# Shaping an antibody interface on a DUF2007 protein

A phenylalanine ring projects from a helix of the target, a DUF2007 domain-containing protein from a Bacillota bacterium. Around it lie a methionine, a leucine and many charged side chains. The binder is an antibody Fv.

Target: MSMKLLVNCRDDFEAQMLEDVLKSANIPVHRQYRGFGDAAKIYTGLGQDVDLYVREQNLEEARQLLEAFRDGALDHEDQI

Starting design: VH: EVQLVESGGGLVKPGGSLKLSCAASGFTFSSAWMSWVRQTPEKRLEWVAMINPDGSVKYYPDSVKGRFTISRDNAKNTLYLQMSSLRSEDTAMYYCARLYNLSGLDYWGQGTLVTVSA VL: DIQMTQSPASQSASLGESVTITCLASQTISNVLAWYQQKPGKSPQLLIYAASKLADGVPSRFSGSGSGTKFSFKISSLQAEDFVSYYCQQSYTSNLTFGGGTKLEIK

The two are predicted to dock like this:
């Protein structure tokens, strides 16, 4: 079962918030940094692009959670 | 209903330490990002700490980094703020607040007053 | 760090009028901006999140708009209970920052 790109996050903070949403729904997630690992010398200074990957079987559910999170719909009446 | 109740404030001398607590109820505490926010006597609001649901990630502004430590005990539904090396500019009302996704702090406690004075 | 410049610092108005408060961010924060109301002796209360969405139970006379760096908060048809303080706040970065506040006073 392959890992699929879910979303590109602007930094670790956005990635952490989305990972915590996925964790609450029992969806495993993998964080991947762009560039040459985490070496500070190649870091561009504004933030560090972070990709989140999920297994293909979870991709559609994860996308729906992401949409609901960005719309503010996940707070008290989650659909999971 | 969501409730956040802070405690542990008081009068302390510069250089002193104090530990604040926040008892949470009415929501799944272990799934929530939590924050401490203070309000100075001049009524400015300043964020001072933030912690993710399982406590693995913590954030601080430079003004308190190294002096304040946020922590949580999810079994007790309690948020903490350990403050050390306190300065007069740390005098404020300290609020416990829940961070709602990327948008804001949707529930706040009533606050606990910390006064740092010689 | 993202500075939030809130204006005006104080505003006088009469019952039934409308007022607008502005926040400027020093860099883009997309729509990740909240507005709070604070009554004397109370903690802040969330009114608006995601720049324009009303929190539960907030009257429709409150509204917010904007994205990027410029944001507006409007109260239509001012009621007596609205003459209190208001703050904006960004949570786009992990270093959350607030505007300086606006005290709304009755003429």
């Amino acid at each position: 079962m392959s890992m699929k790109l879910l979303v590109n996050c602007r930094d670790d903070f956005e990635a952490q918030m989305l990972e915590d949403v996925l964790k609450s729904a029992n969806i495993p997630v993998h964080r991947q940094y762009r560039g040459f690992g985490d070496a500070a010398k190649i870091y561009t200074g504004l933030g560090q692009d972070v990709d989140l990957y999920v297994r293909e079987q979870n991709l559609e559910e994860a996308r729906q959670l992401l949409e609901a999170f960005r719309d503010g719909a996940l707070d008290h009446e989650d659909q999971i | 209903e969501v409730q956040l109740v802070e405690s542990g404030g008081g009068l302390v001398k510069p250089g002193g330490s104090l530990k604040l607590s926040c008892a949470a109820s009415g929501f799944t505490f272990s799934s929530a990002w939590m924050s401490w926010v203070r309000q100075t006597p001049e009524k400015r609001l300043e964020w001072v700490a933030m912690i993710n649901p399982d406590g693995s990630v913590k954030y601080y502004p430079d003004s308190v980094k190294g002096r304040f430590t946020i922590s949580r005990d999810n079994a007790k539904n309690t948020l903490y703020l350990q403050m050390s090396s306190l300065r007069s500019e740390d005098t404020a009302m300290y609020y416990c607040a829940r961070l709602y996704n990327l948008s804001g702090l949707d529930y706040w406690g009533q606050g606990t007053l910390v006064t740092v004075s010689a | 760090d993202i500075q939030m410049t809130q204006s005006p610092a104080s505003q006088s108005a009469s019952l039934g009028e409308s007022v607008t408060i502005t926040c400027l961010a020093s860099q883009t924060i997309s729509n990740v901006l909240a507005w709070y109301q604070q009554k004397p002796g109370k903690s802040p209360q969330l009114l608006i999140y995601a720049a324009s969405k009303l929190a539960d139970g907030v009257p429709s006379r409150f509204s917010g708009s904007g994205s990027g760096t410029k944001f507006s908060f409007k109260i239509s048809s001012l009621q007596a209970e609205d003459f209190v303080s208001y703050y904006c706040q960004q949570s786009y970065t992990s270093n959350l920052t607030f505007g300086g506040g606006t005290k709304l006073e009755i003429k």

All structures and binding outcomes here are computed, not measured. Antibody residues carry H: or L: for the heavy or light chain and are numbered sequentially along each; target residues have no prefix. Each variant is compared with the parent, the best design so far, and its replacements are kept only if it becomes the new parent.

## Variant 1

H:V57I, H:N101W and L:Y92H alter three loops. H:Val57 rests against Gln16, while H:Asn101 and L:Tyr92 pack and hydrogen-bond with Phe69 and Arg10, respectively.

Predicted affinity falls sharply. No reliable binding geometry emerges, so the cause is uncertain, though tryptophan may be too bulky at H:101.

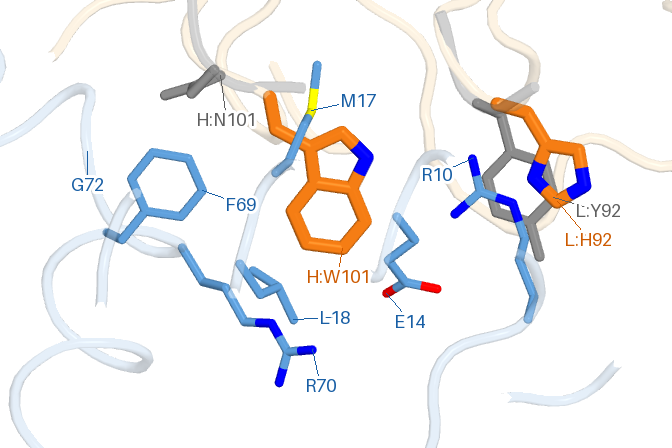
H:N101W and L:Y92H near Arg10, Met17 and Phe69, with old side chains gray, new ones orange and target residues blue. Throughout, dashed lines are the polar contacts of just the one model drawn; the text follows the consensus of the predictions, so the two can differ.

## Variant 2

H:N52V, H:P53K and H:Y59F all lie in CDR-H2. H:Asn52 hydrogen-bonds to Asp20, H:Pro53 lies against it, and H:Tyr59 contacts Phe13.

The variant ranks far lower, and the model cannot place it with confidence. Valine cannot supply asparagine's side-chain hydrogen bond, which is one possible cause.

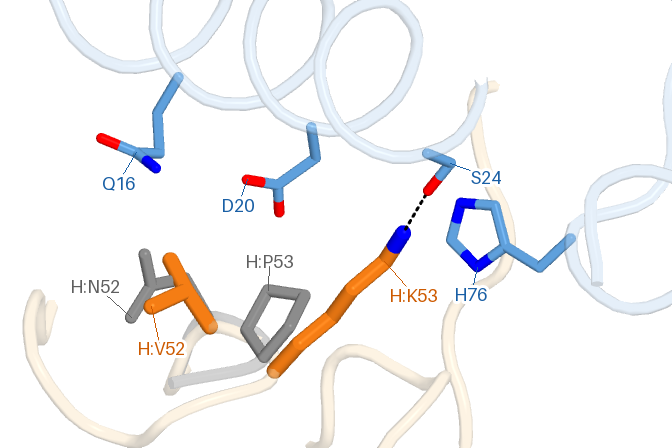
H:P53K and H:N52V near Gln16, Asp20 and Ser24.

## Variant 3

H:P53Y, H:N101I and L:Y92F replace the residues facing Asp20, Phe69 and Arg10, respectively.

Predicted affinity decreases greatly. Each new residue keeps its packing partner, but the hydrogen bond to the Phe69 backbone disappears, as do the H:Asp54–Lys23 salt bridge and the bond from L:Lys53 to the Asp71 backbone. Larger side chains may be disturbing the fit across the site.

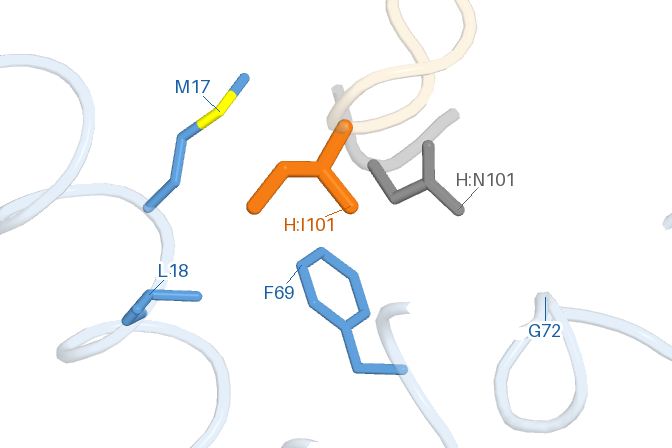
H:N101I beside Met17, Leu18 and Phe69.

## Variant 4

H:D54G removes the salt-bridge partner of Lys23, and H:L99V shortens a CDR-H3 leucine that leans on Met17.

The design ranks lower, and the antibody shifts on the target. H:Gly54 makes no lasting contact, while H:Val99 only grazes Met17 and His76. Either the lost charge pair or the thinner hydrophobic packing could be responsible.

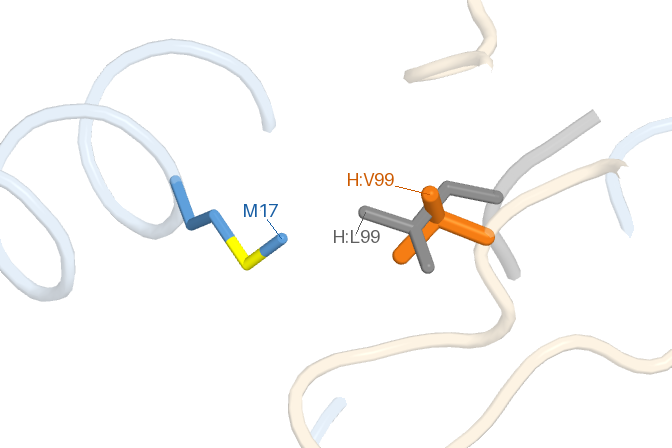
H:L99V beside Met17.

## Variant 5

H:N101G, H:L102W and H:D106Y remodel CDR-H3. H:Asn101 bonds to the Phe69 backbone, H:Leu102 touches Met17 and Phe69, and H:Asp106 has no steady partner.

Predicted affinity rises, making this the new parent. H:Trp102 spreads across Glu14, Leu18 and Phe69, while H:Gly101 gives up the hydrogen bond. H:Tyr106 brushes Gln79, and H:Arg98 gains a salt bridge to Asp78. Plausibly, glycine makes room for a broad ring on the hydrophobic patch, although the three effects cannot be separated.

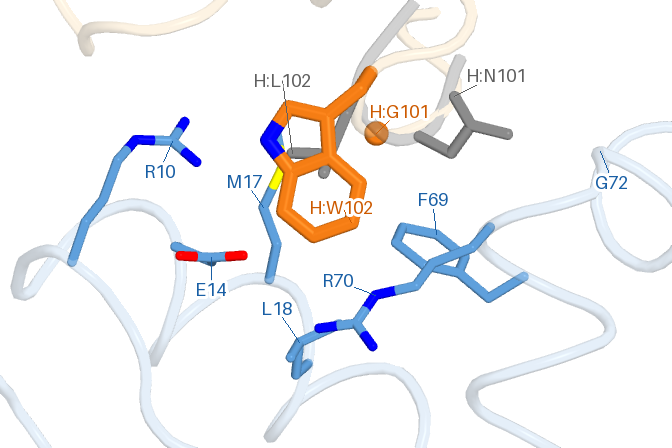
H:L102W and H:N101G among Glu14, Met17, Leu18 and Phe69.

## Variant 6

H:L99F and L:S94Y put rings in place of a leucine on Met17 and a serine on Phe13.

Predicted affinity is essentially unchanged. H:Phe99 reaches both Phe13 and Met17, and L:Tyr94 stays against Phe13. There appears to be room for the rings, but together they bring no net benefit.

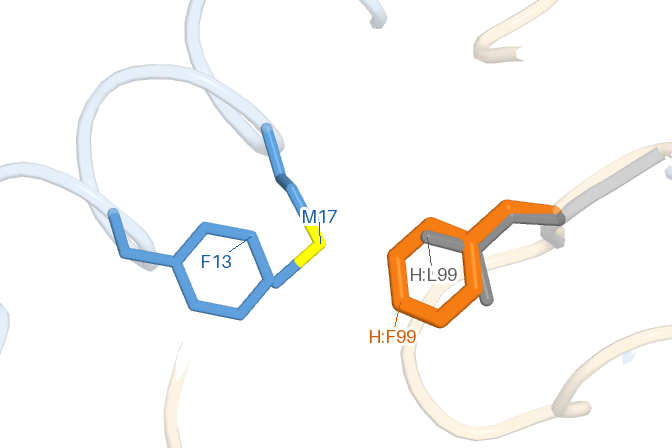
H:L99F with Phe13 and Met17.

## Variant 7

H:F27H changes a CDR-H1 ring lying against Asp78, and H:Y100S removes one lying against Asp75.

The ranking holds steady. H:His27 loses the contact, whereas H:Ser100 still reaches Asp75. Neither original ring seems essential beside this acidic stretch.

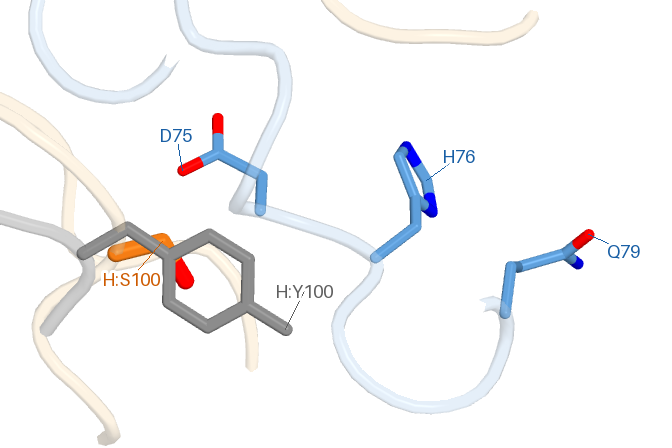
H:Y100S near Asp75, His76 and Gln79.

## Variant 8

H:T28D, H:R98A and L:S94G replace a threonine skimming Asp78, the arginine paired with Asp78, and the serine on Phe13.

Predicted affinity falls steeply. H:Asp28 sits at the edge of Glu77, H:Ala98 has no stable contact, and L:Gly94 scarcely reaches Phe13. Removing a positive charge while adding a negative one probably suits this acidic region poorly, and weaker packing may contribute.

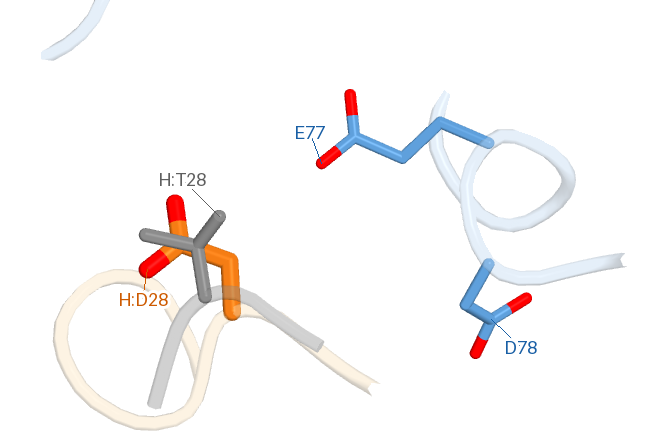
H:T28D near Glu77 and Asp78.

## Variant 9

H:Y100R replaces the tyrosine on Asp75, and H:Y106D restores aspartate where tyrosine brushes Gln79.

This variant ranks level with the parent. H:Arg100 forms a salt bridge with Asp75 and bonds to the Gly72 backbone. However, H:Asp106 has no partner, and the H:Arg98–Asp78 and H:Leu99–Met17 contacts vanish. Gains and losses may cancel.

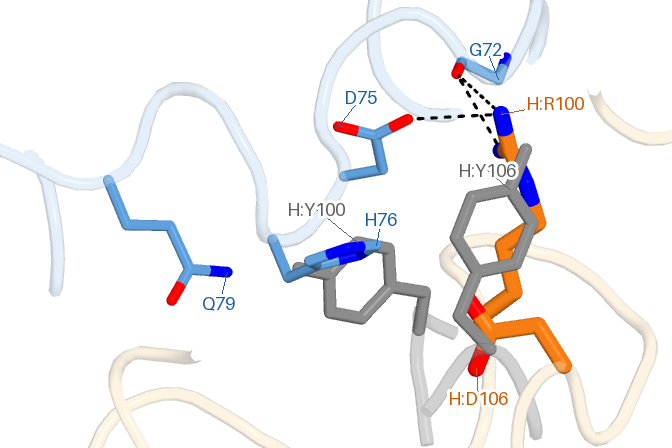
H:Y100R and H:Y106D near Gly72, Asp75 and Gln79.

## Variant 10

H:Y100K and L:Y92K substitute lysines for the tyrosines on Asp75 and Arg10.

A large decrease in predicted affinity follows. H:Lys100 pairs with Asp75, but L:Lys92 loses the backbone hydrogen bond and brings positive charge close to Arg10. Since arginine is tolerated at H:100, repulsion at L:92 is the likelier cause.

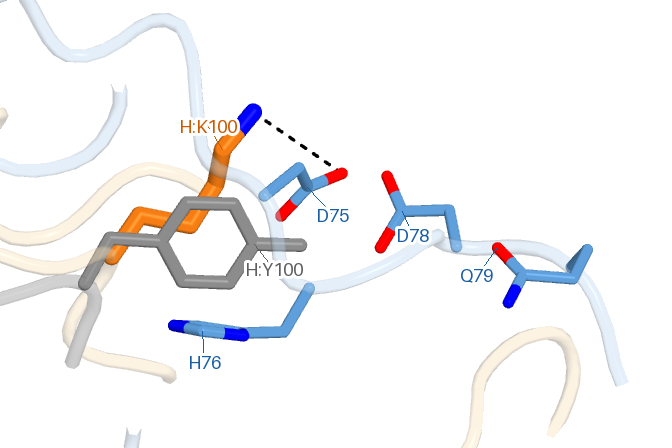
H:Y100K near Asp75, His76 and Asp78.

## Variant 11

H:L99Y enlarges the residue on Met17, and H:Y107N replaces a tyrosine that lightly touches Gln79.

Predicted affinity stays about the same. H:Tyr99 keeps Met17 and H:Asn107 loses its contact, while L:Tyr49 and L:Asp56 pick up Asp71 and His76, respectively. Position H:99 again seems to accommodate a ring.

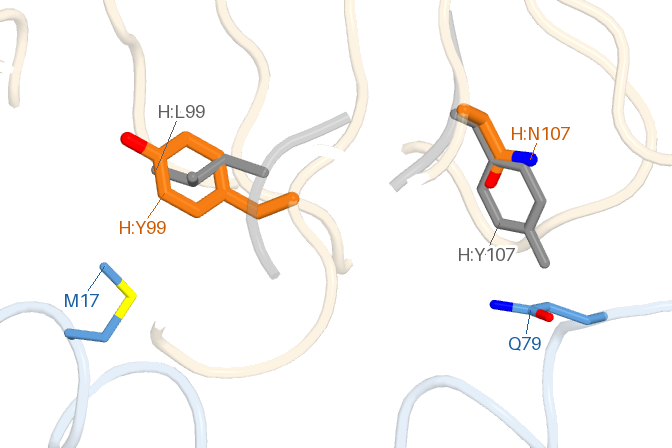
H:L99Y and H:Y107N with Met17 and Gln79.

## Variant 12

H:Y59F removes the hydroxyl from a ring on Phe13, and H:Y106N replaces the tyrosine at the edge of Gln79.

Predicted affinity decreases. H:Phe59 still meets Phe13, and H:Asn106 has no steady partner. Variant 9 loses the same Gln79 contact without net cost, which casts some suspicion on H:Y59F, but the contacts do not explain the result.

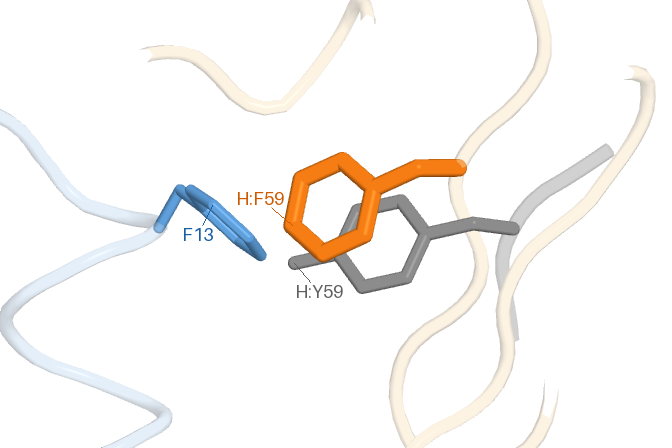
H:Y59F beside Phe13.

## Variant 13

H:F27L and H:M50P replace the phenylalanine against Asp78 and the methionine against Phe13.

The result ranks much lower. H:Leu27 merely grazes Glu77, and H:Pro50 loses Phe13. Because H:27 tolerates histidine, proline is the stronger suspect: it removes hydrophobic packing and may distort the strand leading into CDR-H2.

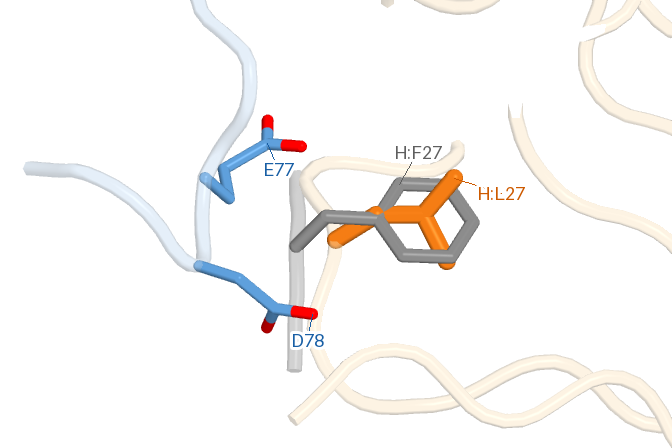
H:F27L near Glu77 and Asp78.

## Variant 14

H:Y100H and H:Y106D exchange the tyrosines that contact Asp75 and, faintly, Gln79.

Little happens to predicted affinity. H:His100 hydrogen-bonds to Asp75, while H:Asp106 makes no lasting contact. As with arginine, a polar link from H:100 to Asp75 brings no evident advantage in this pairing.

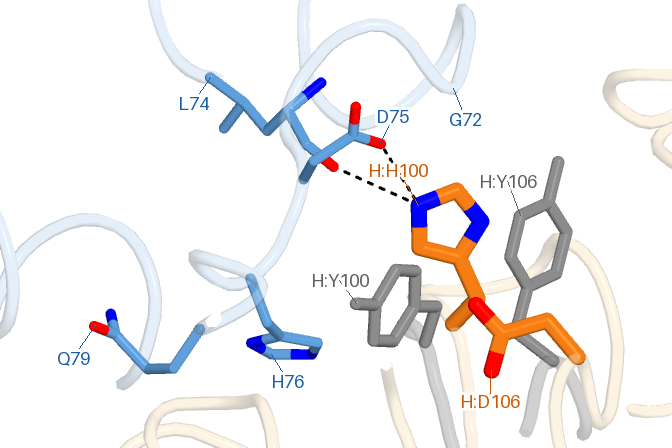
H:Y100H and H:Y106D near Asp75, His76 and Gln79.

## Variant 15

H:P53I replaces the proline against Asp20, and H:Y100G removes the side chain against Asp75.

Predicted affinity increases, and both replacements pass into the new parent. H:Ile53 packs against Asp20 and hydrogen-bonds to it through the backbone, which in proline has no amide hydrogen to donate. H:Gly100 hardly touches the target, but H:Arg98 now bonds to the Asp75 backbone and L:Tyr49 meets Asp71, while H:Trp102 loses Glu14. Glycine may let its neighbours settle closer, though either replacement could account for the gain.

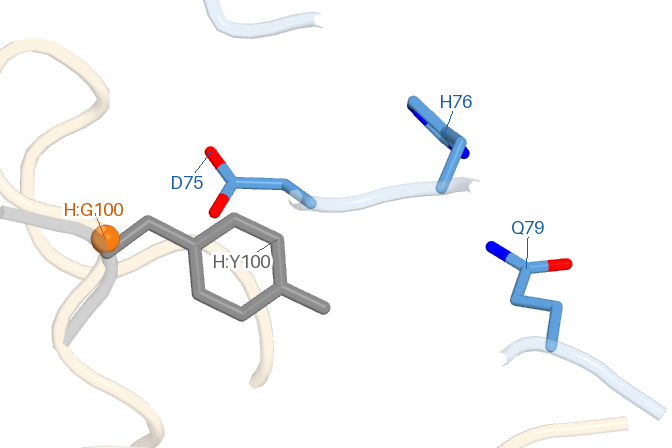
H:Y100G near Asp75, His76 and Gln79.

## Variant 16

H:L99Y revisits the leucine on Met17. L:Y49F changes a framework tyrosine that lies against Asp71 and Gly72 and bonds to the Asp71 backbone.

The variant ranks alongside the parent. H:Tyr99 covers Phe13 and Met17, and L:Phe49 keeps its packing but loses the hydrogen bond. H:Trp102 regains Glu14 as H:Tyr107 leaves Gln79. Added packing may offset the losses.

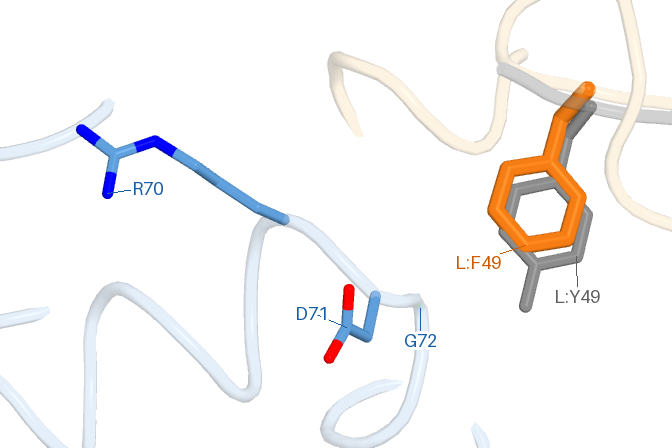
L:Y49F beside Arg70, Asp71 and Gly72.

## Variant 17

H:Y59V, H:R98Y and H:G100K replace the ring on Phe13, the arginine engaging Asp75 and Asp78, and the glycine skimming Phe69 and Asp75.

Predicted affinity falls. H:Val59 no longer reaches Phe13, and H:Tyr98 bonds to Asp75 but cannot reproduce the Asp78 salt bridge. H:Lys100 lies against Leu74 and Asp75, while H:Ile53 loses its hydrogen bond and H:Leu99 leaves Met17. The cost may be spread over several of these changes.

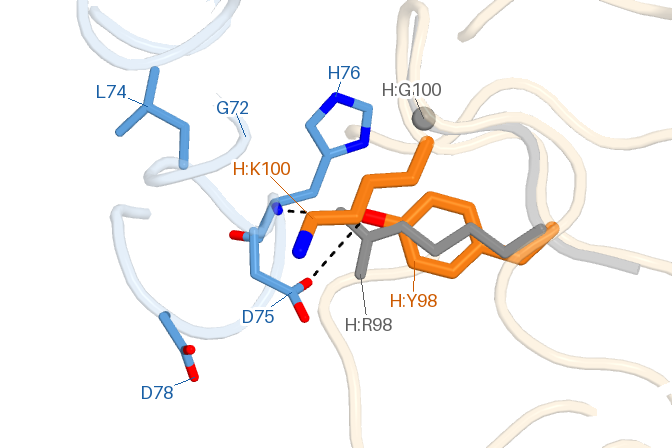
H:R98Y and H:G100K near Leu74, Asp75 and Asp78.

## Variant 18

H:L99F replaces the leucine on Met17. H:Y106F removes the hydroxyl from a tyrosine that, in this parent, packs and hydrogen-bonds with His76.

The variant ranks higher and becomes the parent. H:Phe99 spans Phe13 and Met17, and H:Phe106 lies against Asp75 and His76. H:Trp102 adds Glu14 and Leu18, and H:Tyr107 bonds to His76, although the backbone hydrogen bonds involving H:Ile53 and H:Arg98 are lost. Broader packing probably outweighs those losses. Since H:L99F brings no gain in variant 6, the benefit may depend on H:Phe106 or the altered parent.

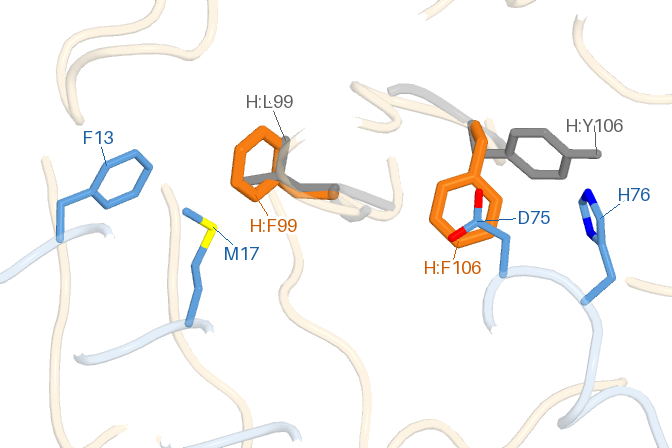
H:Y106F and H:L99F with Phe13, Met17, Asp75 and His76.

## What the predictions favor

Variant 18 is the best design overall, with a confidently modelled interface and a predicted affinity far above the start. It carries H:P53I, H:L99F, H:Y100G, H:N101G, H:L102W and H:D106F.

Final design: VH: EVQLVESGGGLVKPGGSLKLSCAASGFTFSSAWMSWVRQTPEKRLEWVAMINIDGSVKYYPDSVKGRFTISRDNAKNTLYLQMSSLRSEDTAMYYCARFGGWSGLFYWGQGTLVTVSA VL: DIQMTQSPASQSASLGESVTITCLASQTISNVLAWYQQKPGKSPQLLIYAASKLADGVPSRFSGSGSGTKFSFKISSLQAEDFVSYYCQQSYTSNLTFGGGTKLEIK

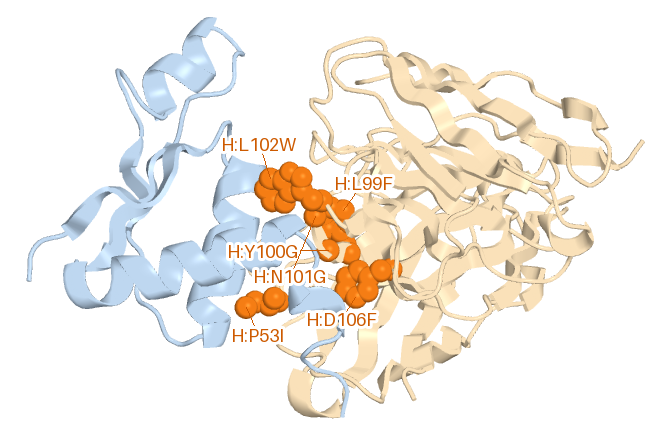
The final complex, with the target pale blue, the binder pale orange and side chains that differ from the start as orange spheres.

The predictions favor aromatic and hydrophobic cover for the target's helices. H:Trp33, H:Met50, H:Tyr59 and H:Phe99 surround Phe13, helped by L:Ser94, and H:Trp33 and H:Phe99 also cover Met17. Tryptophan at H:102 fills the Leu18 and Phe69 patch, preceded by glycines at H:100 and H:101, and phenylalanine at H:106 lies on Asp75 and His76.

The acidic residues are matched by hydrogen-bond donors and positive charges: H:Trp33 and H:Asn52 for Asp20, L:Tyr49 and L:Lys53 for Asp71, H:Ser103 for Asp75, and H:Arg98 for Asp78. Isoleucine at H:53 adds packing on Asp20. Tyrosine is worth keeping at L:92, beside Arg10, and at H:59, since every variant altering either ranks lower.

Replacements always come in groups here, so individual preferences remain inferences. With that caution, the predictions argue against bulk at H:101, proline at H:50, positive charge beside Arg10, negative charge beside Glu77 and Asp78, and shrinking the side chains that cover Phe13 and Met17.